The target was an HTH lysR-type domain-containing protein from Lactobacillus.

Target sequence: MNDPDIMLNYLETLLKESNFTRAAEHLYISQPYLTQLIKRVEKKLGTTIINRDKVPFTLTESGQIYYQYLEC

Starting nanobody (numbered sequentially, not by an antibody scheme): QVQLVESGGGSVQAGGSLRLSCAASGKTFSLYSMGWFRQAPGKEREGVAALRTASGRTYYADSVKGRFTVSLDNAKNTVYLQMNSLKPEDTALYYCAAAKRIVIIFEHEDLWDYWGQGTQVTVSA

Predicted starting complex, target first:
């Protein structure tokens, strides 16, 4: 079970870097771990949380609800 | 639609304080982020401070950290910028901004959906 503050830090860093490899480097974790963690959240929610088609990456509508939940 | 109206600008001597207000009207329930930008003469507009409307988390430019405080009155749909220990370099036209999304990088103008007309702050030496 992931700590909300850790998840917020991961998501914030991913969105700021808009690059999975660079974000993972800044977080001192592997890129496959970060990718799988995002996929796990998306599977649990049944929807995507990150829009990756453009840089910078943005939160999807569901991603914003999830992010807000973690922040509160 | 959301409309933003700033007030509270004026002239003050260095070391003084001012409080800016930004009243939001319209479909304000859709706003996830609110913030402040400023533009000094001959310079690009820069982000000053931002706030997440639900969590109340705040973010500041390094140049104002410790001196400025952003806050929100949900009942009045009004965001404030308390500016203390003002310096001549804080002289600028200050803009309120709001967004229908969580703005991660508050300094990026393109992420903000609504803008006020600005209120002038002048700090004399």
């Amino acid at each position: 079970m992931n700590d909300p503050d850790i998840m917020l830090n991961y998501l914030e860093t991913l969105l700021k870097e808009s690059n999975f490899t660079r974000a993972a480097e800044h977080l001192y974790i592997s890129q496959p771990y970060l990718t799988q963690l995002i996929k796990r959240v998306e599977k649990k929610l049944g929807t995507t949380i990150i829009n990756r088609d453009k840089v910078p990456f943005t939160l999807t509508e569901s991603g914003q609800i999830y992010y807000q939940y973690l922040e509160c | 639609q959301v409309q933003l109206v700033e007030s509270g600008g004026g002239s003050v001597q260095a070391g003084g304080s001012l409080r800016l207000s930004c009243a939001a009207s319209g479909k304000t329930f859709s706003l996830y982020s609110m913030g402040w930008f400023r533009q000094a003469p001959g310079k690009e507009r820069e982000g000053v401070a931002a706030l997440r409307t639900a969590s109340g988390r705040t973010y500041y430019a390094d140049s104002v950290k410790g001196r400025f405080t952003v806050s929100l009155d949900n009942a009045k749909n009004t965001v404030y910028l308390q500016m203390n220990s003002l310096k001549p370099e804080d002289t600028a036209l200050y803009y309120c901004a709001a967004a229908k999304r969580i703005v991660i990088i508050f300094e990026h103008e393109d992420l903000w959906d609504y803008w006020g007309q600005g209120t002038q702050v002048t700090v004399s030496a």

All structures and binding effects described here were predicted by computation, and none was measured.

## Round 1

The starting nanobody, as parent, received p.Arg57Leu and p.Arg101Lys. In CDR2, Arg57 had formed a salt bridge with target Asp5 and rested against target Glu71; in CDR3, Arg101 had grazed target Thr58, Leu59 and Gln64. The pair was predicted to be severely damaging and was discarded. No reliable complex emerged. Leucine cannot form a salt bridge, a plausible cause, although the lysine may have contributed.

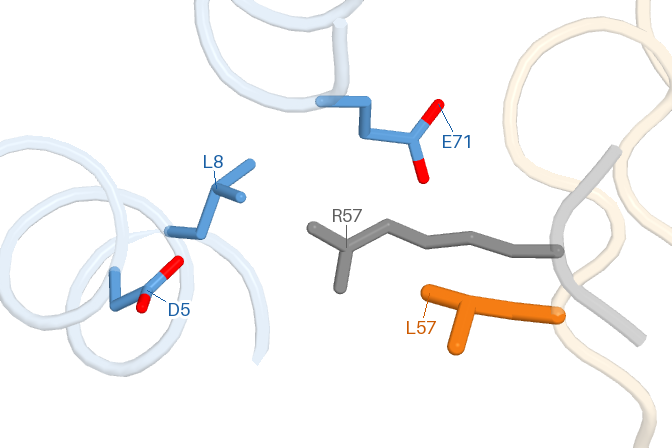
Nanobody p.Arg57Leu beside target Asp5, Leu8 and Glu71, with the old side chain in gray, the new one in orange and target residues in blue. Each close-up shows one of several predicted models, with close polar atoms joined by dashes; some don't hold up in repeat predictions, and the text doesn't count them.

## Round 2

The replacement p.Ser55Tyr changed a CDR2 serine that had packed against and hydrogen-bonded to target Glu71. It was predicted to be tolerated, with essentially no net change, and the parent was kept. Tyr55 lay against target Glu71 and Cys72 without the hydrogen bond. Nanobody Tyr59 also lost its bond to Glu71, while Arg57 gained a salt bridge with target Glu12. Gains and losses apparently cancelled.

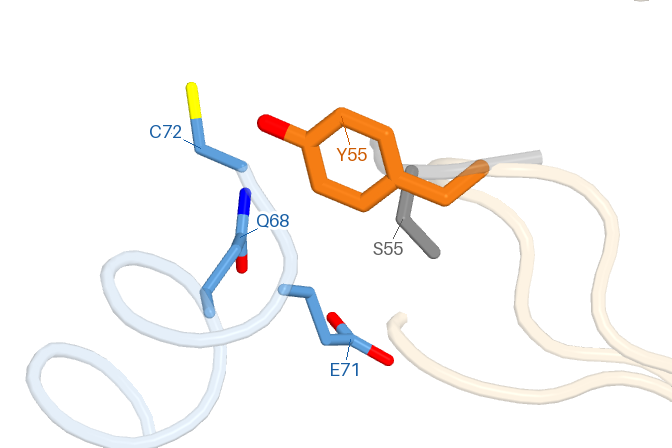
Nanobody p.Ser55Tyr with target Gln68, Glu71 and Cys72.

## Round 3

This round combined p.Tyr32Arg, at a CDR1 residue resting on target Gln68, with p.Arg52Leu, at a CDR2 residue salt-bridged to target Glu71. The modelled interface improved, and the variant became the parent.

Arg32 formed a salt bridge with target Glu61, packed against Gln64 and hydrogen-bonded to Gln68, whereas Leu52 only brushed target Tyr67 and Glu71. Nanobody Arg57 left Glu71 and engaged target Glu12 and Tyr67. A long, positively charged side chain seemed to suit the acidic and amide groups facing position 32, but the two replacements shared the credit.

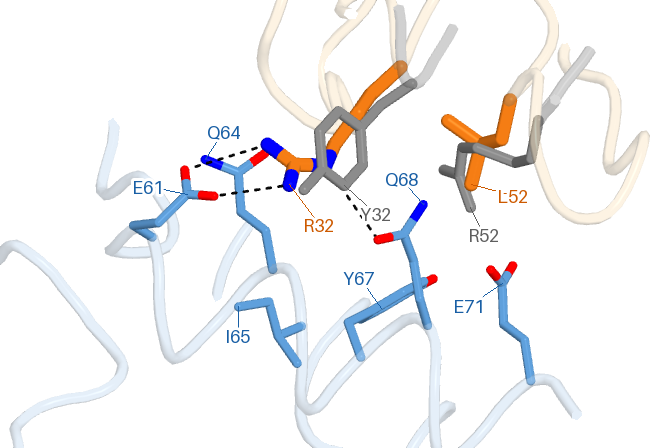
Nanobody p.Tyr32Arg and p.Arg52Leu with target Glu61, Gln64, Ile65, Tyr67, Gln68 and Glu71.

## Round 4

Two CDR2 replacements, p.Leu52Tyr and p.Ser55Asn, were made together. Leu52 had lightly touched target Tyr67 and Glu71, and Ser55 had hydrogen-bonded to that glutamate. The modelled interface deteriorated sharply, so neither was retained. With no dependable binding arrangement to inspect, crowding by Tyr52 and disruption of the serine's bond both remained possible explanations.

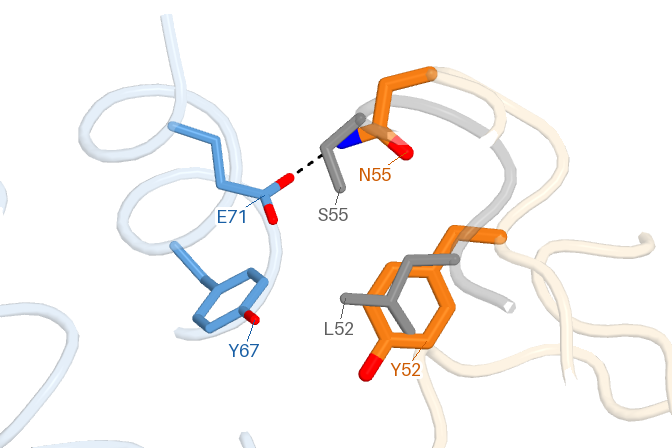
Nanobody p.Leu52Tyr and p.Ser55Asn with target Tyr67 and Glu71.

## Round 5

In CDR3, p.Arg101Leu removed an arginine that had made only glancing contact with target Thr58 and Gln64. This was predicted to be advantageous and was carried forward. Leu101 packed against target Thr58. The arginine had lacked a salt-bridge partner on the target, and a nonpolar side chain probably fitted better beside the threonine's methyl group.

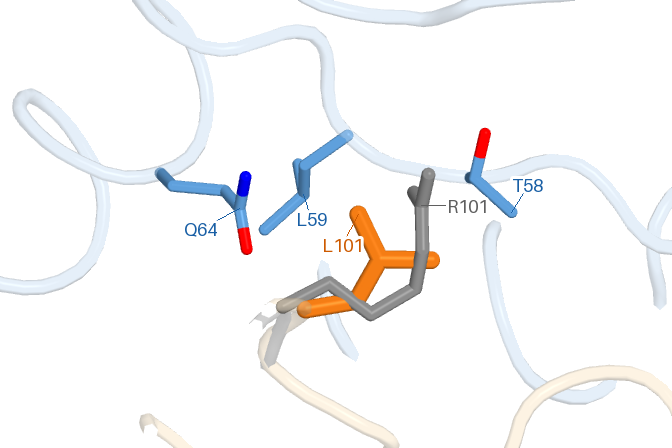
Nanobody p.Arg101Leu with target Thr58, Leu59 and Gln64.

## Round 6

The serine hydrogen-bonded to target Glu71 was changed alone, by p.Ser55Gln. The predicted effect was strongly damaging, and the parent stayed. The variant could not be placed on the target with confidence. Size alone was an unlikely explanation, since tyrosine had been tolerated here; the serine's bond may have mattered more once nanobody Arg52 and Tyr59 no longer held Glu71.

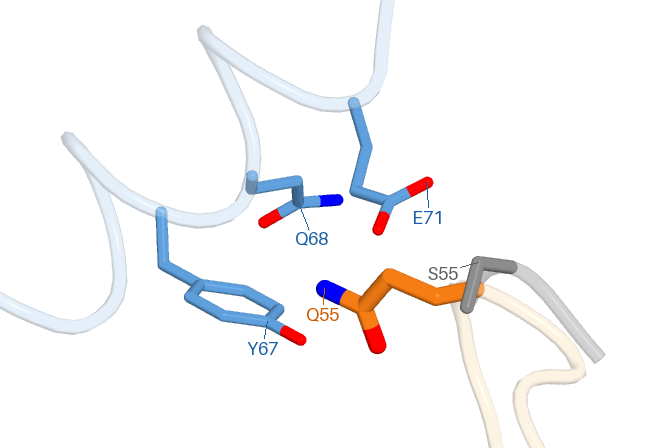
Nanobody p.Ser55Gln with target Tyr67, Gln68 and Glu71.

## Round 7

CDR3 received p.Ile102Leu and p.Leu111Pro. Ile102 had nestled among target Leu59, Gln64, Tyr67 and Gln68, with a backbone hydrogen bond to Gln64, while Leu111 had rested on target Pro56. Together they were predicted to be highly damaging and were dropped. No credible complex formed in the model. Leucine's different branching may have fitted poorly, or proline may have distorted the loop.

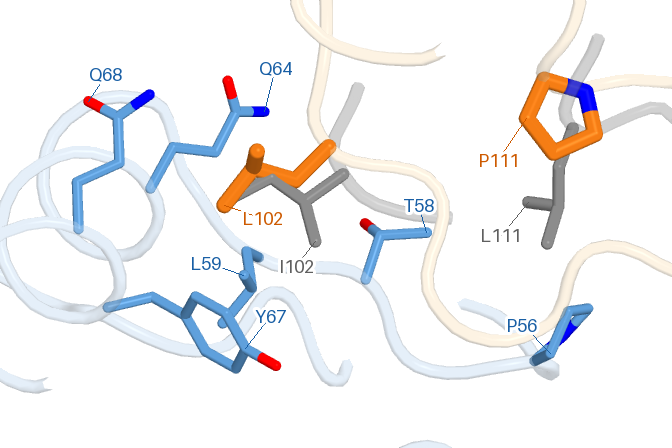
Nanobody p.Ile102Leu and p.Leu111Pro with target Pro56, Thr58, Leu59, Gln64, Tyr67 and Gln68.

## Round 8

Here p.Ile102Met accompanied p.Ile105Ser, the latter at a CDR3 residue that had covered target Leu15, Lys16 and Pro56. Ile102 had lain between target Leu59, Gln64, Tyr67 and Gln68. The modelled interface deteriorated markedly, leaving the parent in place.

Met102 lost the contact with target Leu59 and the backbone bond to Gln64, and Ser105 reached only target Lys16. Nanobody Glu107 and His108 gained contacts with that lysine, but these apparently did not make up for the lost hydrophobic packing.

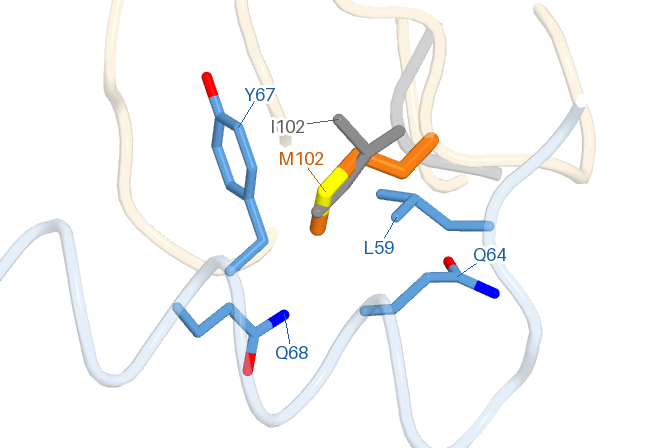
Nanobody p.Ile102Met with target Leu59, Gln64, Tyr67 and Gln68.

## Round 9

The replacements p.Arg57Val and p.Ile102Thr altered the salt-bridge partner of target Glu12 and the isoleucine packed near target Leu59 and Tyr67. The combination was predicted to be very damaging and was not kept.

The nanobody adopted a different orientation. Val57 met target Lys16, while Thr102 packed against target Tyr67 and hydrogen-bonded to Gln64, Gln68 and Glu71. These polar contacts seemed a poor exchange for the original charge pairing and nonpolar fit.

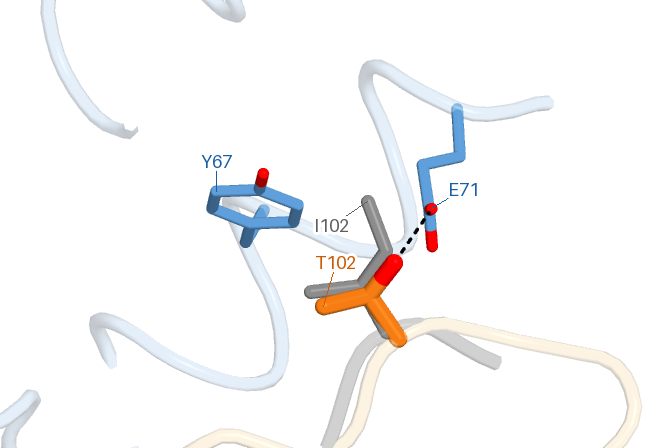
Nanobody p.Ile102Thr with target Tyr67 and Glu71, the parent being laid onto the new pose.

## Round 10

Asparagine was introduced into CDR3 by p.Ile105Asn and p.His108Asn. Ile105 had contacted target Leu15, Lys16 and Pro56, and His108 had leaned on the same proline. A steep deterioration of the modelled interface followed, and both were discarded. No trustworthy complex was obtained; small polar amides were probably ill suited to this largely nonpolar surface.

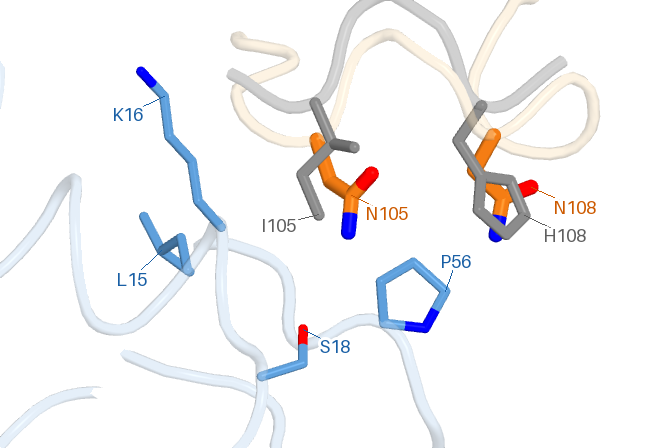
Nanobody p.Ile105Asn and p.His108Asn with target Leu15, Lys16, Ser18 and Pro56.

## Round 11

This round paired p.Arg57Asn with p.Ile104Tyr. Arg57 had been salt-bridged to target Glu12, and Ile104, in CDR3, had packed along the target helix at Glu12, Leu15 and Lys16. The prediction was of severe damage, so the parent was retained. The variant found no well-defined position, perhaps through loss of the charge, the bulk of the ring, or both.

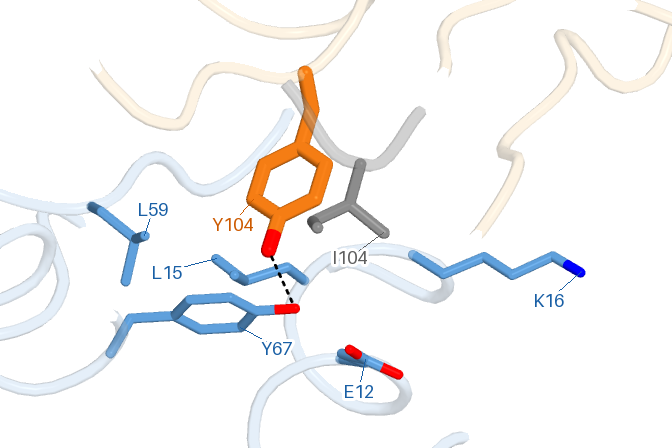
Nanobody p.Ile104Tyr with target Glu12, Leu15, Lys16, Leu59 and Tyr67.

## Round 12

A single replacement, p.Arg32Tyr, restored the starting residue where arginine had paired with target Glu61 and packed against Gln64. The modelled interface deteriorated greatly, and the arginine was kept. No convincing complex remained. This isolated Arg32 as important in the parent, probably through its salt bridge. Tyrosine had sufficed in the starting design, perhaps because Arg52 then supplied a salt bridge elsewhere.

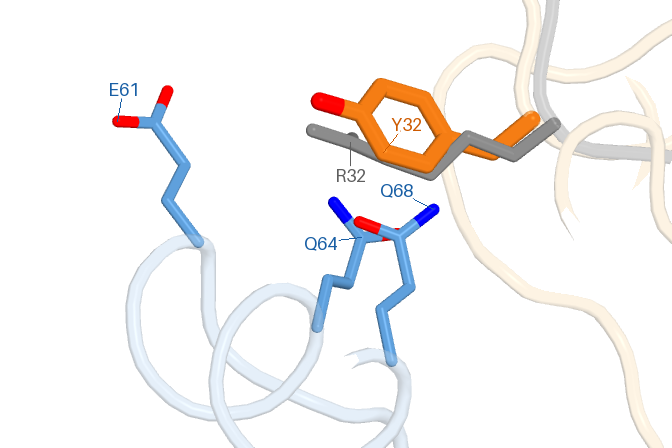
Nanobody p.Arg32Tyr with target Glu61, Gln64 and Gln68.

## Round 13

The replacements p.Leu52Thr and p.His108Asp affected a leucine skimming target Tyr67 and Glu71 and a histidine resting on target Pro56. They were predicted to be heavily damaging and were set aside. The model gave no reliable placement. Such modest parental contacts did not explain so large an effect, although a carboxylate would be a poor partner for proline.

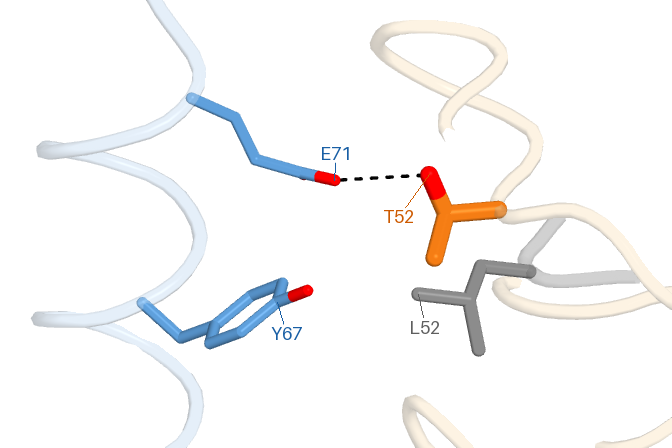
Nanobody p.Leu52Thr with target Tyr67 and Glu71.

## Round 14

Next, p.Arg32Tyr was combined with p.Ile102Arg. Arg32 had engaged target Glu61 and Gln64, and Ile102 had sat among target Leu59, Gln64, Tyr67 and Gln68. Again the modelled interface deteriorated drastically, and the parent stood. No dependable complex was found. A charge would be expected to sit poorly against Leu59, but p.Arg32Tyr alone could account for the result.

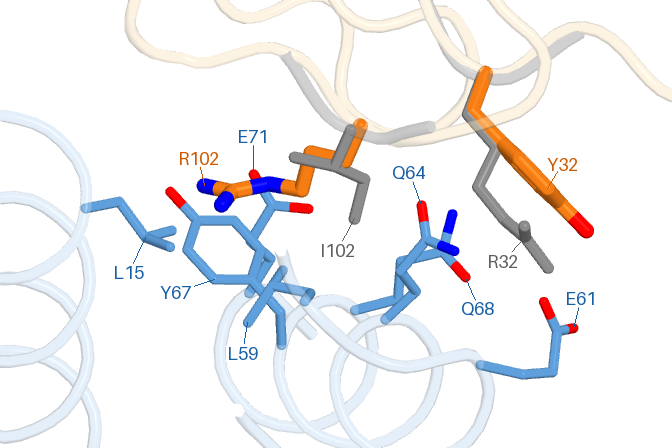
Nanobody p.Ile102Arg and p.Arg32Tyr, laid onto the parent's pose, with target Leu15, Leu59, Glu61, Gln64, Tyr67, Gln68 and Glu71.

## Round 15

With p.Arg32His and p.Leu101Ser, the side chains contacting target Glu61 and Thr58, respectively, were both shortened. Substantial damage was predicted, and neither was adopted. The binding arrangement became uncertain. Histidine is mostly uncharged at neutral pH and serine offers little nonpolar surface, so either could have been responsible.

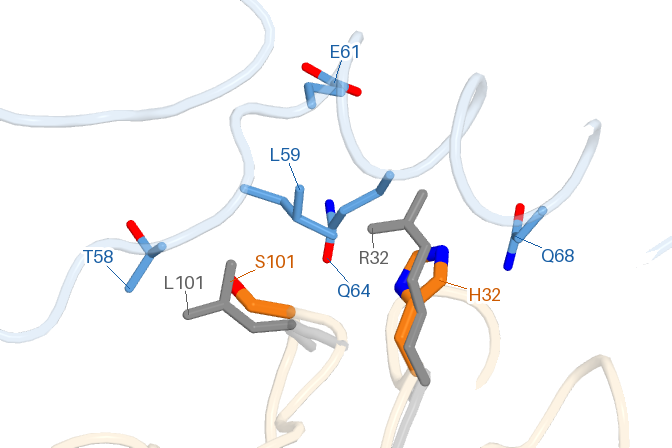
Nanobody p.Arg32His and p.Leu101Ser with target Thr58, Leu59, Glu61, Gln64 and Gln68.

## Round 16

The arginines salt-bridged to target Glu61 and Glu12 were exchanged through p.Arg32Asn and p.Arg57His. The modelled interface deteriorated profoundly, and the parent was unchanged. No credible placement survived, probably because neither new residue had the reach or dependable charge to pair with a glutamate.

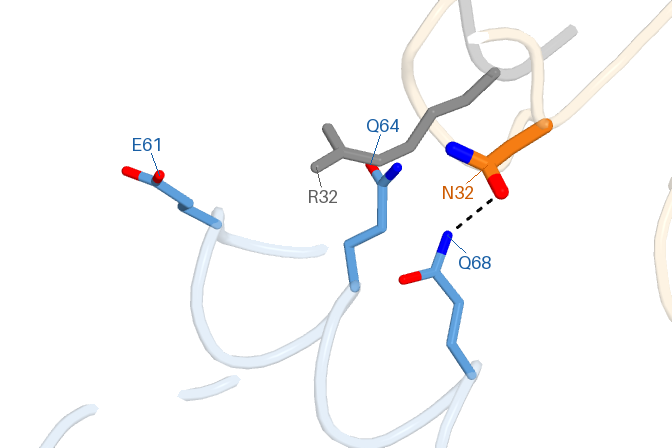
Nanobody p.Arg32Asn with target Glu61, Gln64 and Gln68.

## Round 17

This variant carried p.Arg32Lys and p.Leu52Ala. Arg32 had contacted target Glu61 and Gln64, while Leu52 had lain at the fringe of target Tyr67 and Glu71. The pair was predicted to be severely damaging and was rejected. The complex could not be modelled reliably, although lysine preserved the charge. Arginine's broad guanidinium group may have been needed, or the leucine may have mattered more than its contacts suggested.

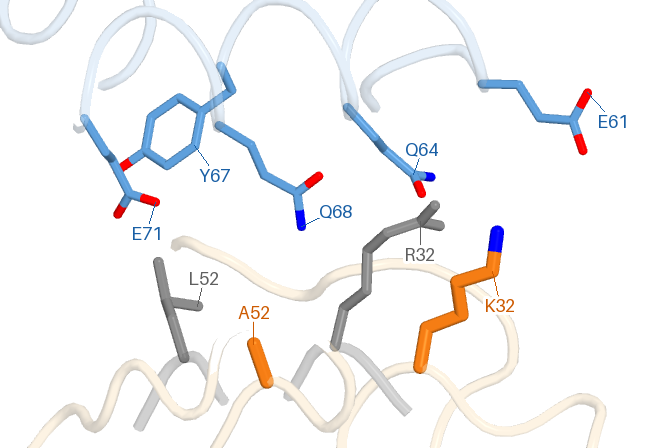
Nanobody p.Arg32Lys and p.Leu52Ala with target Glu61, Gln64, Tyr67, Gln68 and Glu71.

## Round 18

CDR3 received p.Lys100Gly and p.Ile104Leu. Lys100 had grazed target Gln64, and Ile104 had packed against target Glu12, Leu15 and Lys16. The combination was predicted to be advantageous and became the parent.

Gly100 remained peripheral, whereas Leu104 kept the isoleucine's contacts and added target Tyr67. Nanobody Leu52 also settled onto Tyr67, His108 reached target Lys16, and Leu111 reached target Thr58. In exchange, Ile102 released target Gln68, and Ile105 released target Leu15 and Pro56. Leucine's shape, glycine's flexibility or both may have let the loop seat better.

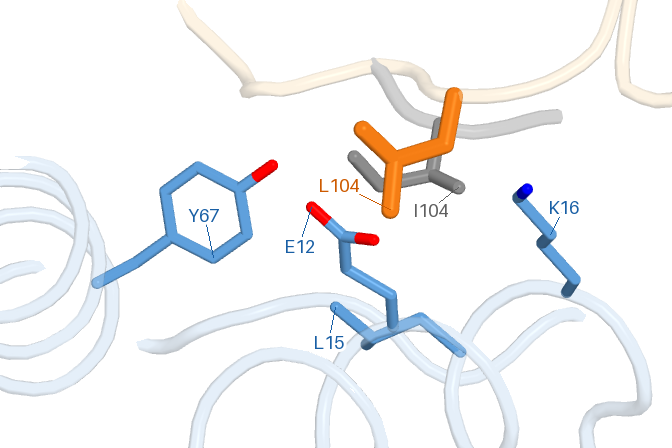
Nanobody p.Ile104Leu with target Glu12, Leu15, Lys16 and Tyr67.

## Final design and target preferences

The best design carried p.Tyr32Arg, p.Arg52Leu, p.Lys100Gly, p.Arg101Leu and p.Ile104Leu. Its interface was modelled with confidence and was predicted to be far better than that of the start.

Final sequence: QVQLVESGGGSVQAGGSLRLSCAASGKTFSLRSMGWFRQAPGKEREGVAALLTASGRTYYADSVKGRFTVSLDNAKNTVYLQMNSLKPEDTALYYCAAAGLIVLIFEHEDLWDYWGQGTQVTVSA

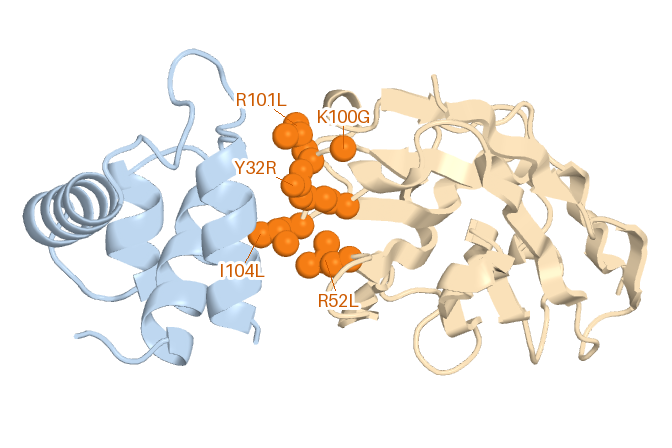
The final complex, with the target in pale blue, the nanobody in pale orange and side chains differing from the start as orange spheres.

The predictions favored a nonpolar CDR3 core. Nanobody Ile102 fitted against target Leu59, Gln64 and Tyr67; Leu104 spanned target Glu12, Leu15, Lys16 and Tyr67; and Leu101 covered target Thr58. Ile105, His108 and Leu111 extended the packing over target Lys16, Pro56 and Thr58, with Leu52 of CDR2 adjoining Tyr67.

Around this core, the target's glutamates were best met by arginine at nanobody position 32 (Glu61), arginine at 57 (Glu12) and serine at 55 (Glu71). Single replacements supported Arg32, Ser55 and Leu101 directly; the other preferences rested on paired changes or modelled contacts.

The predictions argued against removing either arginine, putting an amide at position 55, shrinking Leu52 or making the CDR3 core polar. Even conservative substitutes for Ile102 appeared only in strongly disfavored variants.